The target is enterobactin synthase component D from Bacteroidota: MPIFYQQDIDTYTRLAIWKLEEAEDFFLKAVPLQREITHPHKRLQHLAGRWLLKYLFPEFPLELIRIADTRKPFLENEIYHFSISHCGDYAAVIVSEKCRVGVDIEIPTQKVERIKHKFLHREELEFLKHKGMESIVPLTLMWSCKEAVFKWWSYGNVDFSDQIRLLPSDLKVKGSINACFIEKESYDLSLHYNLFEDLCLAWVSTGF

The starting design is a 65-residue minibinder: RRRVRKDVARNFKDLSNASRLRLLYRLYEALDRGEITEEEMMDVFFGQSPDVFDYYYDDDDDDDR

Backbone model:
């Protein structure tokens, strides 16, 4: 079956990536389509993300999902905190009973070179250039890390280049990147990541 | 603390800076994959392609406004 990756992060927190190979009928057995989605692939991504929530936590109350004014899905009773990401034929979720979480998956392509100056601070770009890391995979991972922090924050109004500062080291197949999120107060964060053959995963989990 | 979303889709220029950047990321991805043309991407920037805007803006379940 198409579990691409799964990790028990701690007792309360689980993460999974599903590679979409099934028709939507597979997902519809467990996940009602709660809003009108006309494009078939978008419908499949939506269903798969929600299906993964139940996969990780069978008691997950899908019927209680609401959409925030920031467009983020959430549970009003907050018995689970979660983040969903889709890219191509992959869907990823992170779910926690206790932790604030964010997740992002991205397929590396050249698009990040076009926008790197829009999401990276000048100091981050200078560091990446010095380390010989100003290329598609490292840049895609930097984007995914900042997306994970953005989703973890979940209140919007974040300047990616100025307010999310990454301090990468040499990249590995699996590792972590120290980060600082700068709001009224500063938050020190660890971004955890995997570099798969054709997919980047980044996630963050903190106490509240 | 979080409020349920009641808003409809907006134009590109009405989005927050973060939402514009995230949409721009998706549009360049679509352009590279041949899903849209440069003209269609420019039409989104000028509010002249609501179907393309809605398709690429609406879709991560973790979007912000």
């Amino acid at each position: 079956m198409p579990i691409f990756y799964q990790q028990d992060i701690d007792t309360y927190t689980r993460l999974a990536i599903w590679k979409l190979e099934e028709a939507e009928d597979f997902f519809l057995k467990a996940v009602p389509l709660q809003r009108e989605i006309t494009h078939p692939h978008k419908r499949l991504q939506h269903l798969a993300g929600r299906w993964l929530l139940k996969y990780l936590f069978p008691e997950f109350p899908l019927e209680l999902i609401r959409i925030a004014d920031t467009r983020k899905p959430f549970l009003e009773n907050e018995i689970y905190h979660f983040s969903i990401s889709h890219c191509g034929d992959y869907a990823a979720v992170i779910v926690s009973e206790k932790c604030r979480v964010g997740v992002d998956i991205e397929i590396p392509t050249q698009k990040v070179e076009r926008i790197k100056h829009k999401f990276l601070h000048r100091e981050e770009l200078e560091f990446l250039k010095h380390k010989g890391m100003e290329s598609i995979v490292p840049l895609t991972l930097m984007w995914s890390c900042k997306e994970a922090v953005f989703k973890w924050w979940s209140y919007g109004n974040v300047d990616f280049s100025d307010q999310i500062r990454l301090l990468p080291s040499d990249l590995k197949v699996k590792g972590s990147i120290n980060a600082c999120f700068i709001e009224k107060e500063s938050y020190d964060l660890s971004l955890h990541y995997n570099l798969f053959e054709d997919l980047c995963l980044a996630w963050v989990s903190t106490g509240f | 603390r979080r409020r349920v979303r009641k808003d409809v889709a907006r134009n590109f220029k009405d989005l927050s800076n973060a939402s514009r950047l995230r949409l721009l990321y998706r549009l360049y991805e679509a352009l590279d994959r041949g899903e849209i043309t440069e003209e269609e991407m420019m039409d989104v920037f000028f509010g002249q392609s609501p179907d393309v805007f809605d398709y690429y803006y609406d879709d991560d379940d973790d979007d912000d406004r």

The binder's first helix lies against a patch formed by the target's Ile115, Phe119, Trp143, Phe150 and Phe160. Its acidic tail reaches a basic region around the target's Arg35, Lys42, Arg71 and Lys72. All structures and binding outcomes here are computer predictions, with nothing measured.

What does Y55D+Y57L do to the starting design? The predicted effect is neutral. In the binder's third helix, Asp55 trades tyrosine's contact with the target's Lys42 for hydrogen bonds to its Thr38 and His39, while Leu57 still rests against the target's Arg71. Neither ring seems essential.

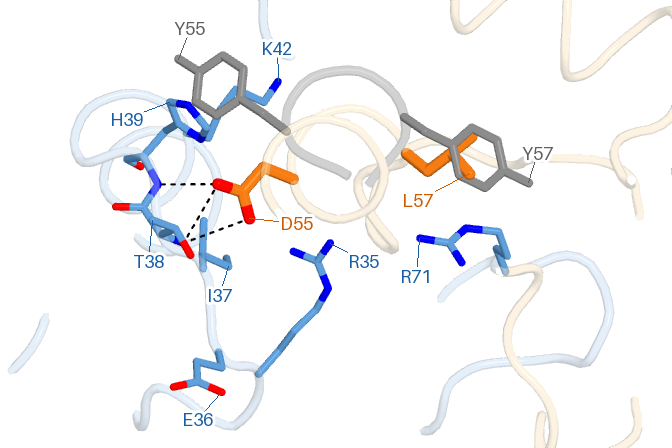
Y55D+Y57L near the target's His39, Lys42 and Arg71, with old side chains gray, new ones orange and target residues blue. In every panel, a dashed line is a polar contact in that particular model; a bond that most other predictions lack is treated as absent in the text.

How does R2Q+A18Y+D60M+R65Y fare? Predicted binding holds steady. The pose shifts, and the binder's Tyr65 settles among the target's Lys72, Pro73 and Phe150, while Tyr18 touches Phe150 as alanine did. The binder's Arg22 leaves the target's Trp143 and Phe160, so gains and losses may cancel.

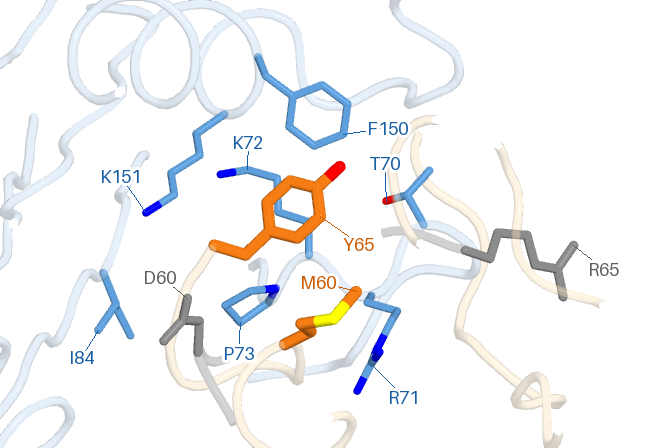
R65Y and D60M near the target's Arg71, Lys72 and Phe150, with the old binder overlaid on the new pose.

What about L21I+R26S in the first helix? The pair is predicted to diminish binding. The binder's Leu21 nestles among the target's Lys118, Phe119, Trp143 and Phe160, but isoleucine misses both phenylalanines. Position 26 has no stable contact either way, so isoleucine's branching near the backbone is the likelier cause.

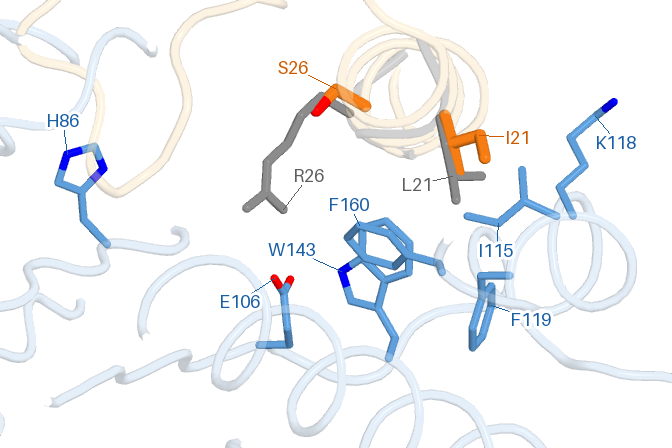
L21I+R26S with the target's Lys118, Phe119, Trp143 and Phe160.

Does D59A+R65L matter? By the model, binding is about as likely as before. The binder's position 59 only grazes the target with either residue, and Leu65 gives up arginine's contact with the target's Asp69, apparently at little cost.

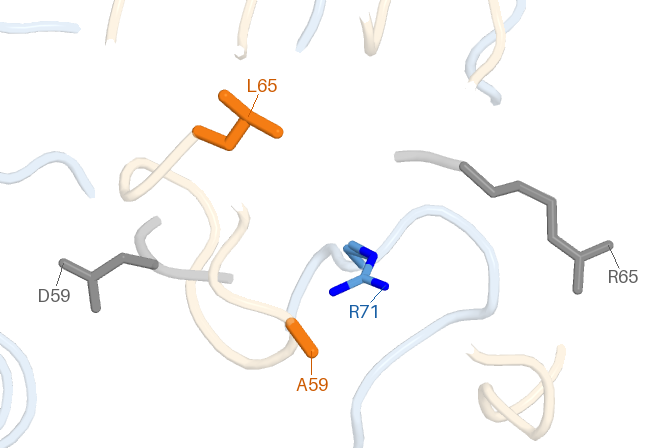
D59A+R65L and the target's Arg71, with the old binder overlaid on the new pose.

What follows from R1K+R3L+Y28Q? The predicted effect is negative. The binder's position 1 stays free, and Leu3 keeps the backbone hydrogen bond to the target's Asp69. In the first helix, Gln28 hydrogen-bonds to the target's Arg114 but loses tyrosine's packing against Arg114 and Ile115. That broad ring may be what is missed.

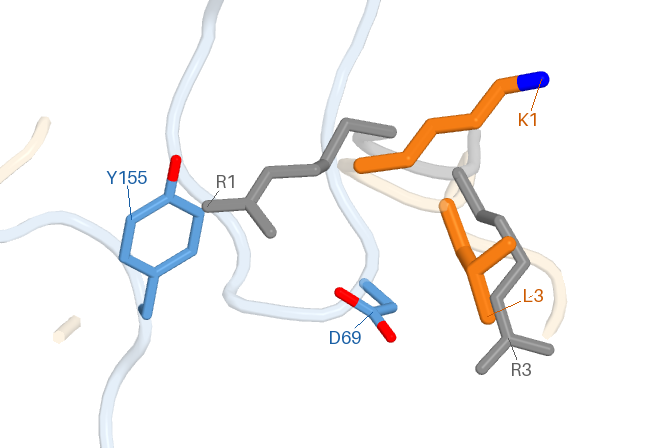
R3L and R1K near the target's Asp69 and Tyr155.

How does the complex respond to R22A+E29F+R65F? These substitutions are predicted to destabilize it severely, leaving no reliable pose. They remove the first helix's salt bridges from Arg22 to the target's Glu147 and from Glu29 to its Lys111. Arg22 also lies against the target's aromatic rings, making it a plausible suspect, though no substitution is tested alone.

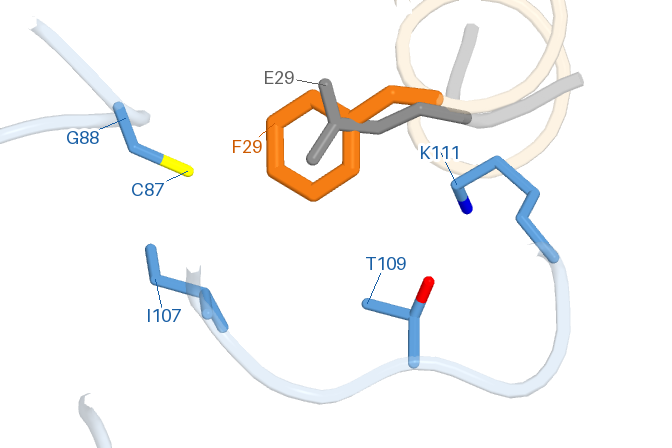
E29F near the target's Thr109 and Lys111.

Where does R1E+R5K+L21F+R26I lead? This design is far less likely to bind, by the model, and its placement is too uncertain to read contacts. Phenylalanine might crowd the pocket that the binder's Leu21 fills, and lysine might not replace Arg5 beside the target's Ile67, but the causes cannot be separated.

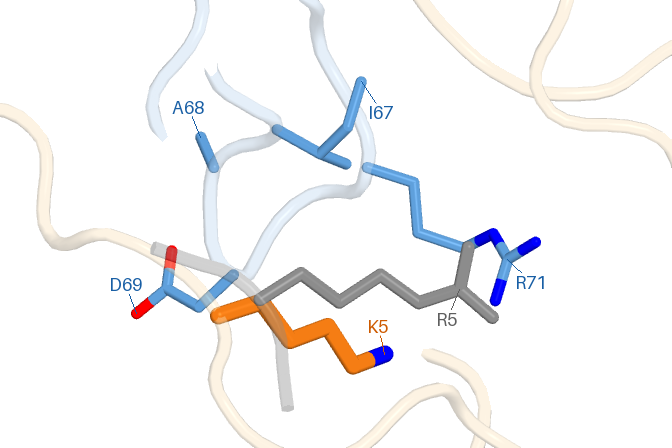
R5K beside the target's Ile67, Asp69 and Arg71.

What happens with F45V+D61P? The pair is predicted to boost binding and becomes the working design. Position 45, in the binder's second helix, makes no lasting contact. In the tail, Pro61 meets the target's Arg35 and Ile67, where aspartate touched Ile84. The pose shifts, bringing the binder's Asp60 and Asp62 to the target's His46. Proline's restricted backbone may favor this path.

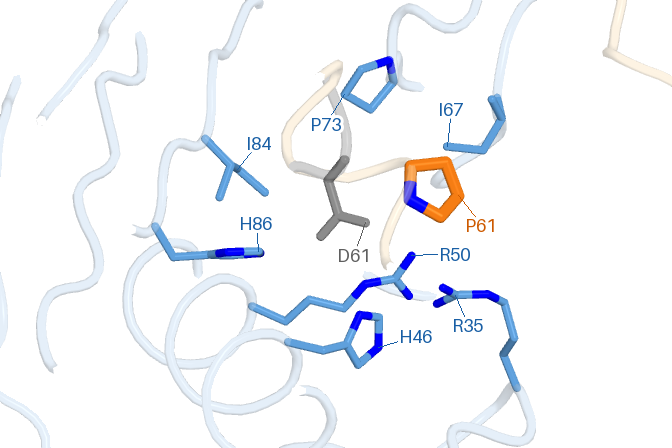
D61P with the target's Arg35, His46, Ile67 and Ile84.

How does this working design take R5K+Y25F+D32N+Y57L? The predicted effect is strongly negative. The binder's Phe25 keeps its packing but lacks the hydroxyl that bonds to the target's Glu106. Asn32 loses aspartate's salt bridge to the target's Arg114, and Leu57 nearly lets go of Arg71. Lys5 keeps its backbone bond to the target's Ile67 but leaves Asp69. These losses may add up.

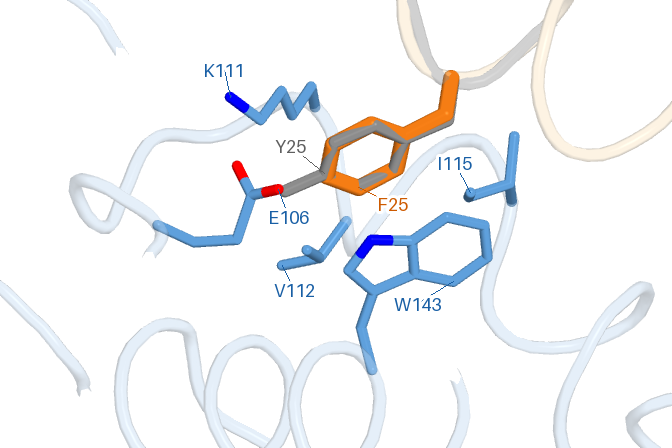
Y25F among the target's Glu106, Lys111, Ile115 and Trp143.

What does R3K+D58N+D64F+R65E bring? It is predicted to stabilize the complex and is carried forward. At the binder's tip, Glu65 forms a salt bridge with the target's Lys72 and hydrogen bonds with Ser83 and Ile84, replacing arginine's bridge to Glu106. An acid plausibly suits the nearby lysines. The binder's Lys3 keeps its backbone bond, Asn58 bonds through its backbone to the target's Arg35, and Phe64 makes little contact.

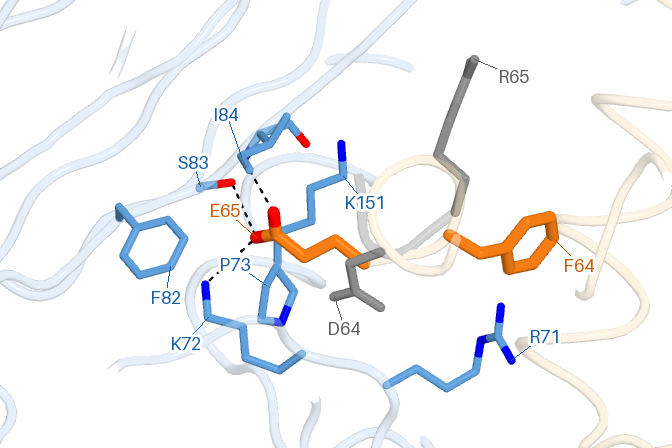
R65E and D64F near the target's Lys72, Ser83 and Lys151, with the old binder overlaid on the new pose.

And if N58D+P61D+E65R restores some earlier residues? Binding becomes less likely, by the model. The binder's Asp58 gains salt bridges to the target's Arg35 and Arg71, but Asp61 loses proline's packing and Arg65 abandons glutamate's bonds. The new charge pairs apparently cannot compensate.

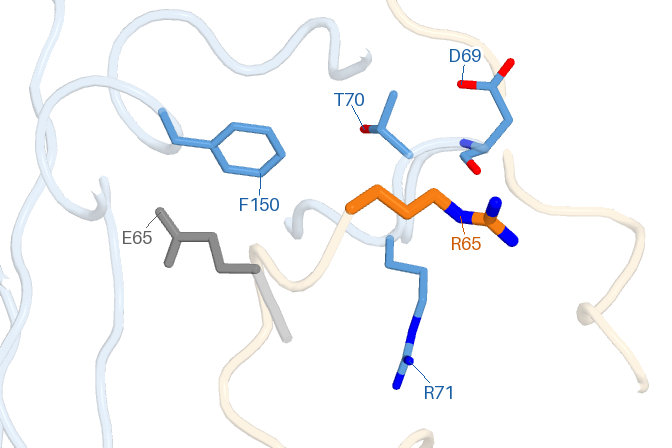
E65R near the target's Thr70 and Arg71, with the old binder overlaid on the new pose.

What comes of R5F+P61A+E65Y? The combination is predicted to diminish binding. The binder's Phe5 spreads along the target's Ile67 to Asp69, but Ala61 scarcely reaches the target, and Tyr65 packs against its Lys72 without a salt bridge. This again suggests that Pro61, Glu65 or both matter.

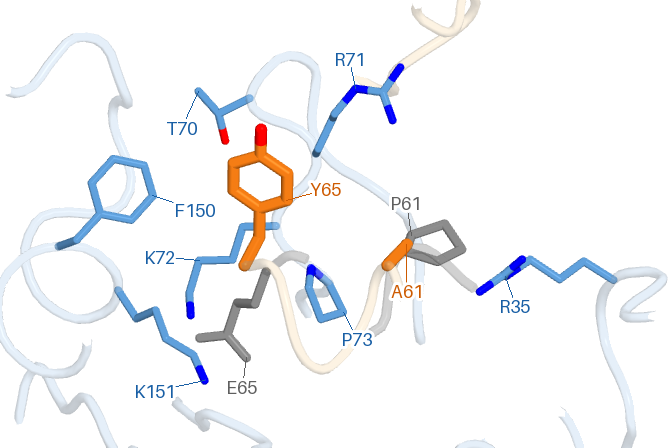
E65Y and P61A with the target's Arg35, Lys72 and Phe150.

What difference does Y25L+D32E+F64D make? Little change in binding is predicted. The binder's Leu25 still contacts the target's Ile115 and Trp143, with no bond to Glu106. Glu32 exchanges the bridge to the target's Arg114 for hydrogen bonds around Thr109, and position 64 stays peripheral. Neither lost bond looks indispensable, which leaves the earlier drop with Phe25 and Asn32 unresolved.

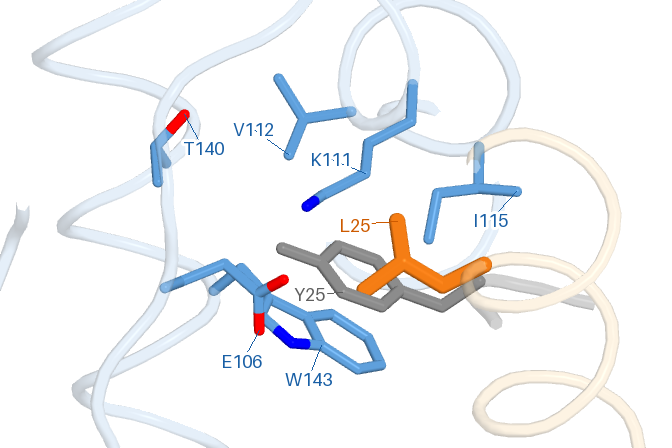
Y25L among the target's Lys111, Val112, Ile115 and Trp143.

How does A18S+Y25H+D63F turn out? The predicted effect is positive, making this the working design. The binder's Ser18 keeps alanine's contact with the target's Phe150 and adds hydrogen bonds to the backbone of Asn157 and Val158. His25 retains much of tyrosine's packing and hydrogen-bonds to the target's Trp143. Phe63 leans on the target's Arg71, giving up aspartate's bonds to Lys42 and His86. Polar groups fitted beside the hydrophobic patch may help, but the pose also shifts, so credit is uncertain.

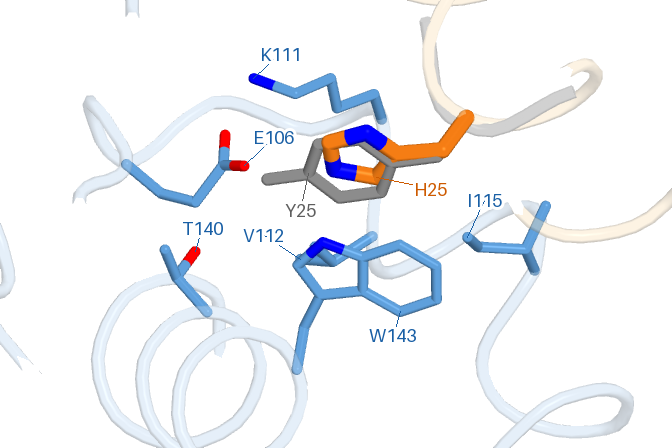
Y25H with the target's Glu106, Lys111, Ile115 and Trp143.

What is the effect of R1V+D7W? It is predicted to be neutral. Neither new residue in the binder's opening loop engages the target steadily, and Asp7's backbone bond to the target's Arg71 disappears without evident penalty.

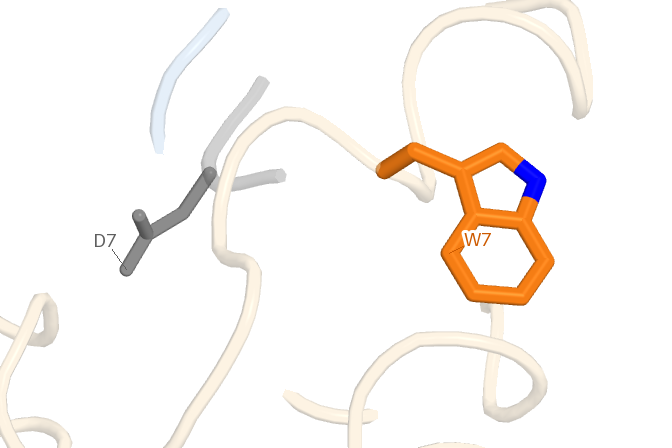
D7W, with the old binder overlaid on the new pose and no target residue close enough to draw.

Does R33E+F63Y change anything? The complex is predicted to be about as stable, so the working design stays. The binder's position 33 hardly meets the target, and Tyr63 rests on the target's Arg71 as phenylalanine does, suggesting that either ring serves.

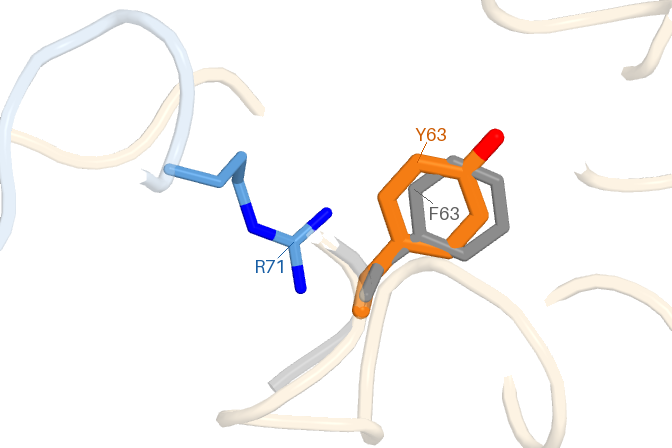
F63Y against the target's Arg71.

The best design overall carries R3K+A18S+Y25H+F45V+D58N+D61P+D63F+D64F+R65E and is far more likely to bind than the start, by the model, with a confidently predicted interface: RRKVRKDVARNFKDLSNSSRLRLLHRLYEALDRGEITEEEMMDVVFGQSPDVFDYYYNDDPDFFE

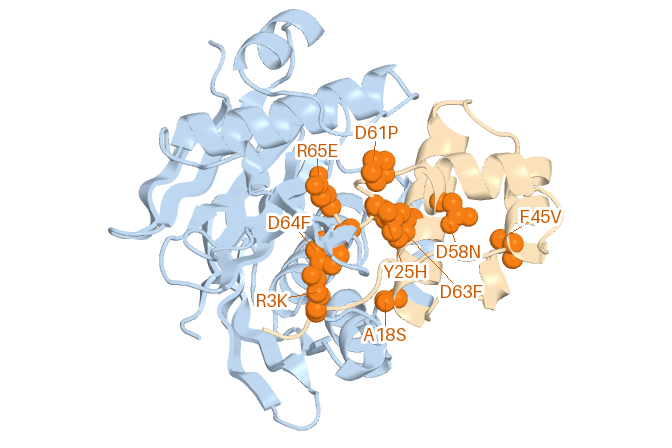
The final complex, with the target pale blue, the binder pale orange and side chains that differ from the start as orange spheres.

For this target, the predictions favor a helix that places Leu21 among the target's aromatic rings, Arg22 against its Glu147 and Tyr28 across its Arg114 and Ile115. Alongside these, they favor a small hydrogen-bonding side chain at binder position 18 and a ring able to bond to the target's Trp143 at 25.

In the tail, they favor proline at 61, aromatic rings at 63 and 64 near the target's Arg71, and acids at 60 and 65, which in the final pose pair with the target's Lys42 and Arg50. They disfavor designs that reshape Leu21, shorten Arg22 or Tyr28, put lysine at 5, or remove Pro61 and Glu65 together. Since substitutions always come in groups, each single-position preference remains an inference.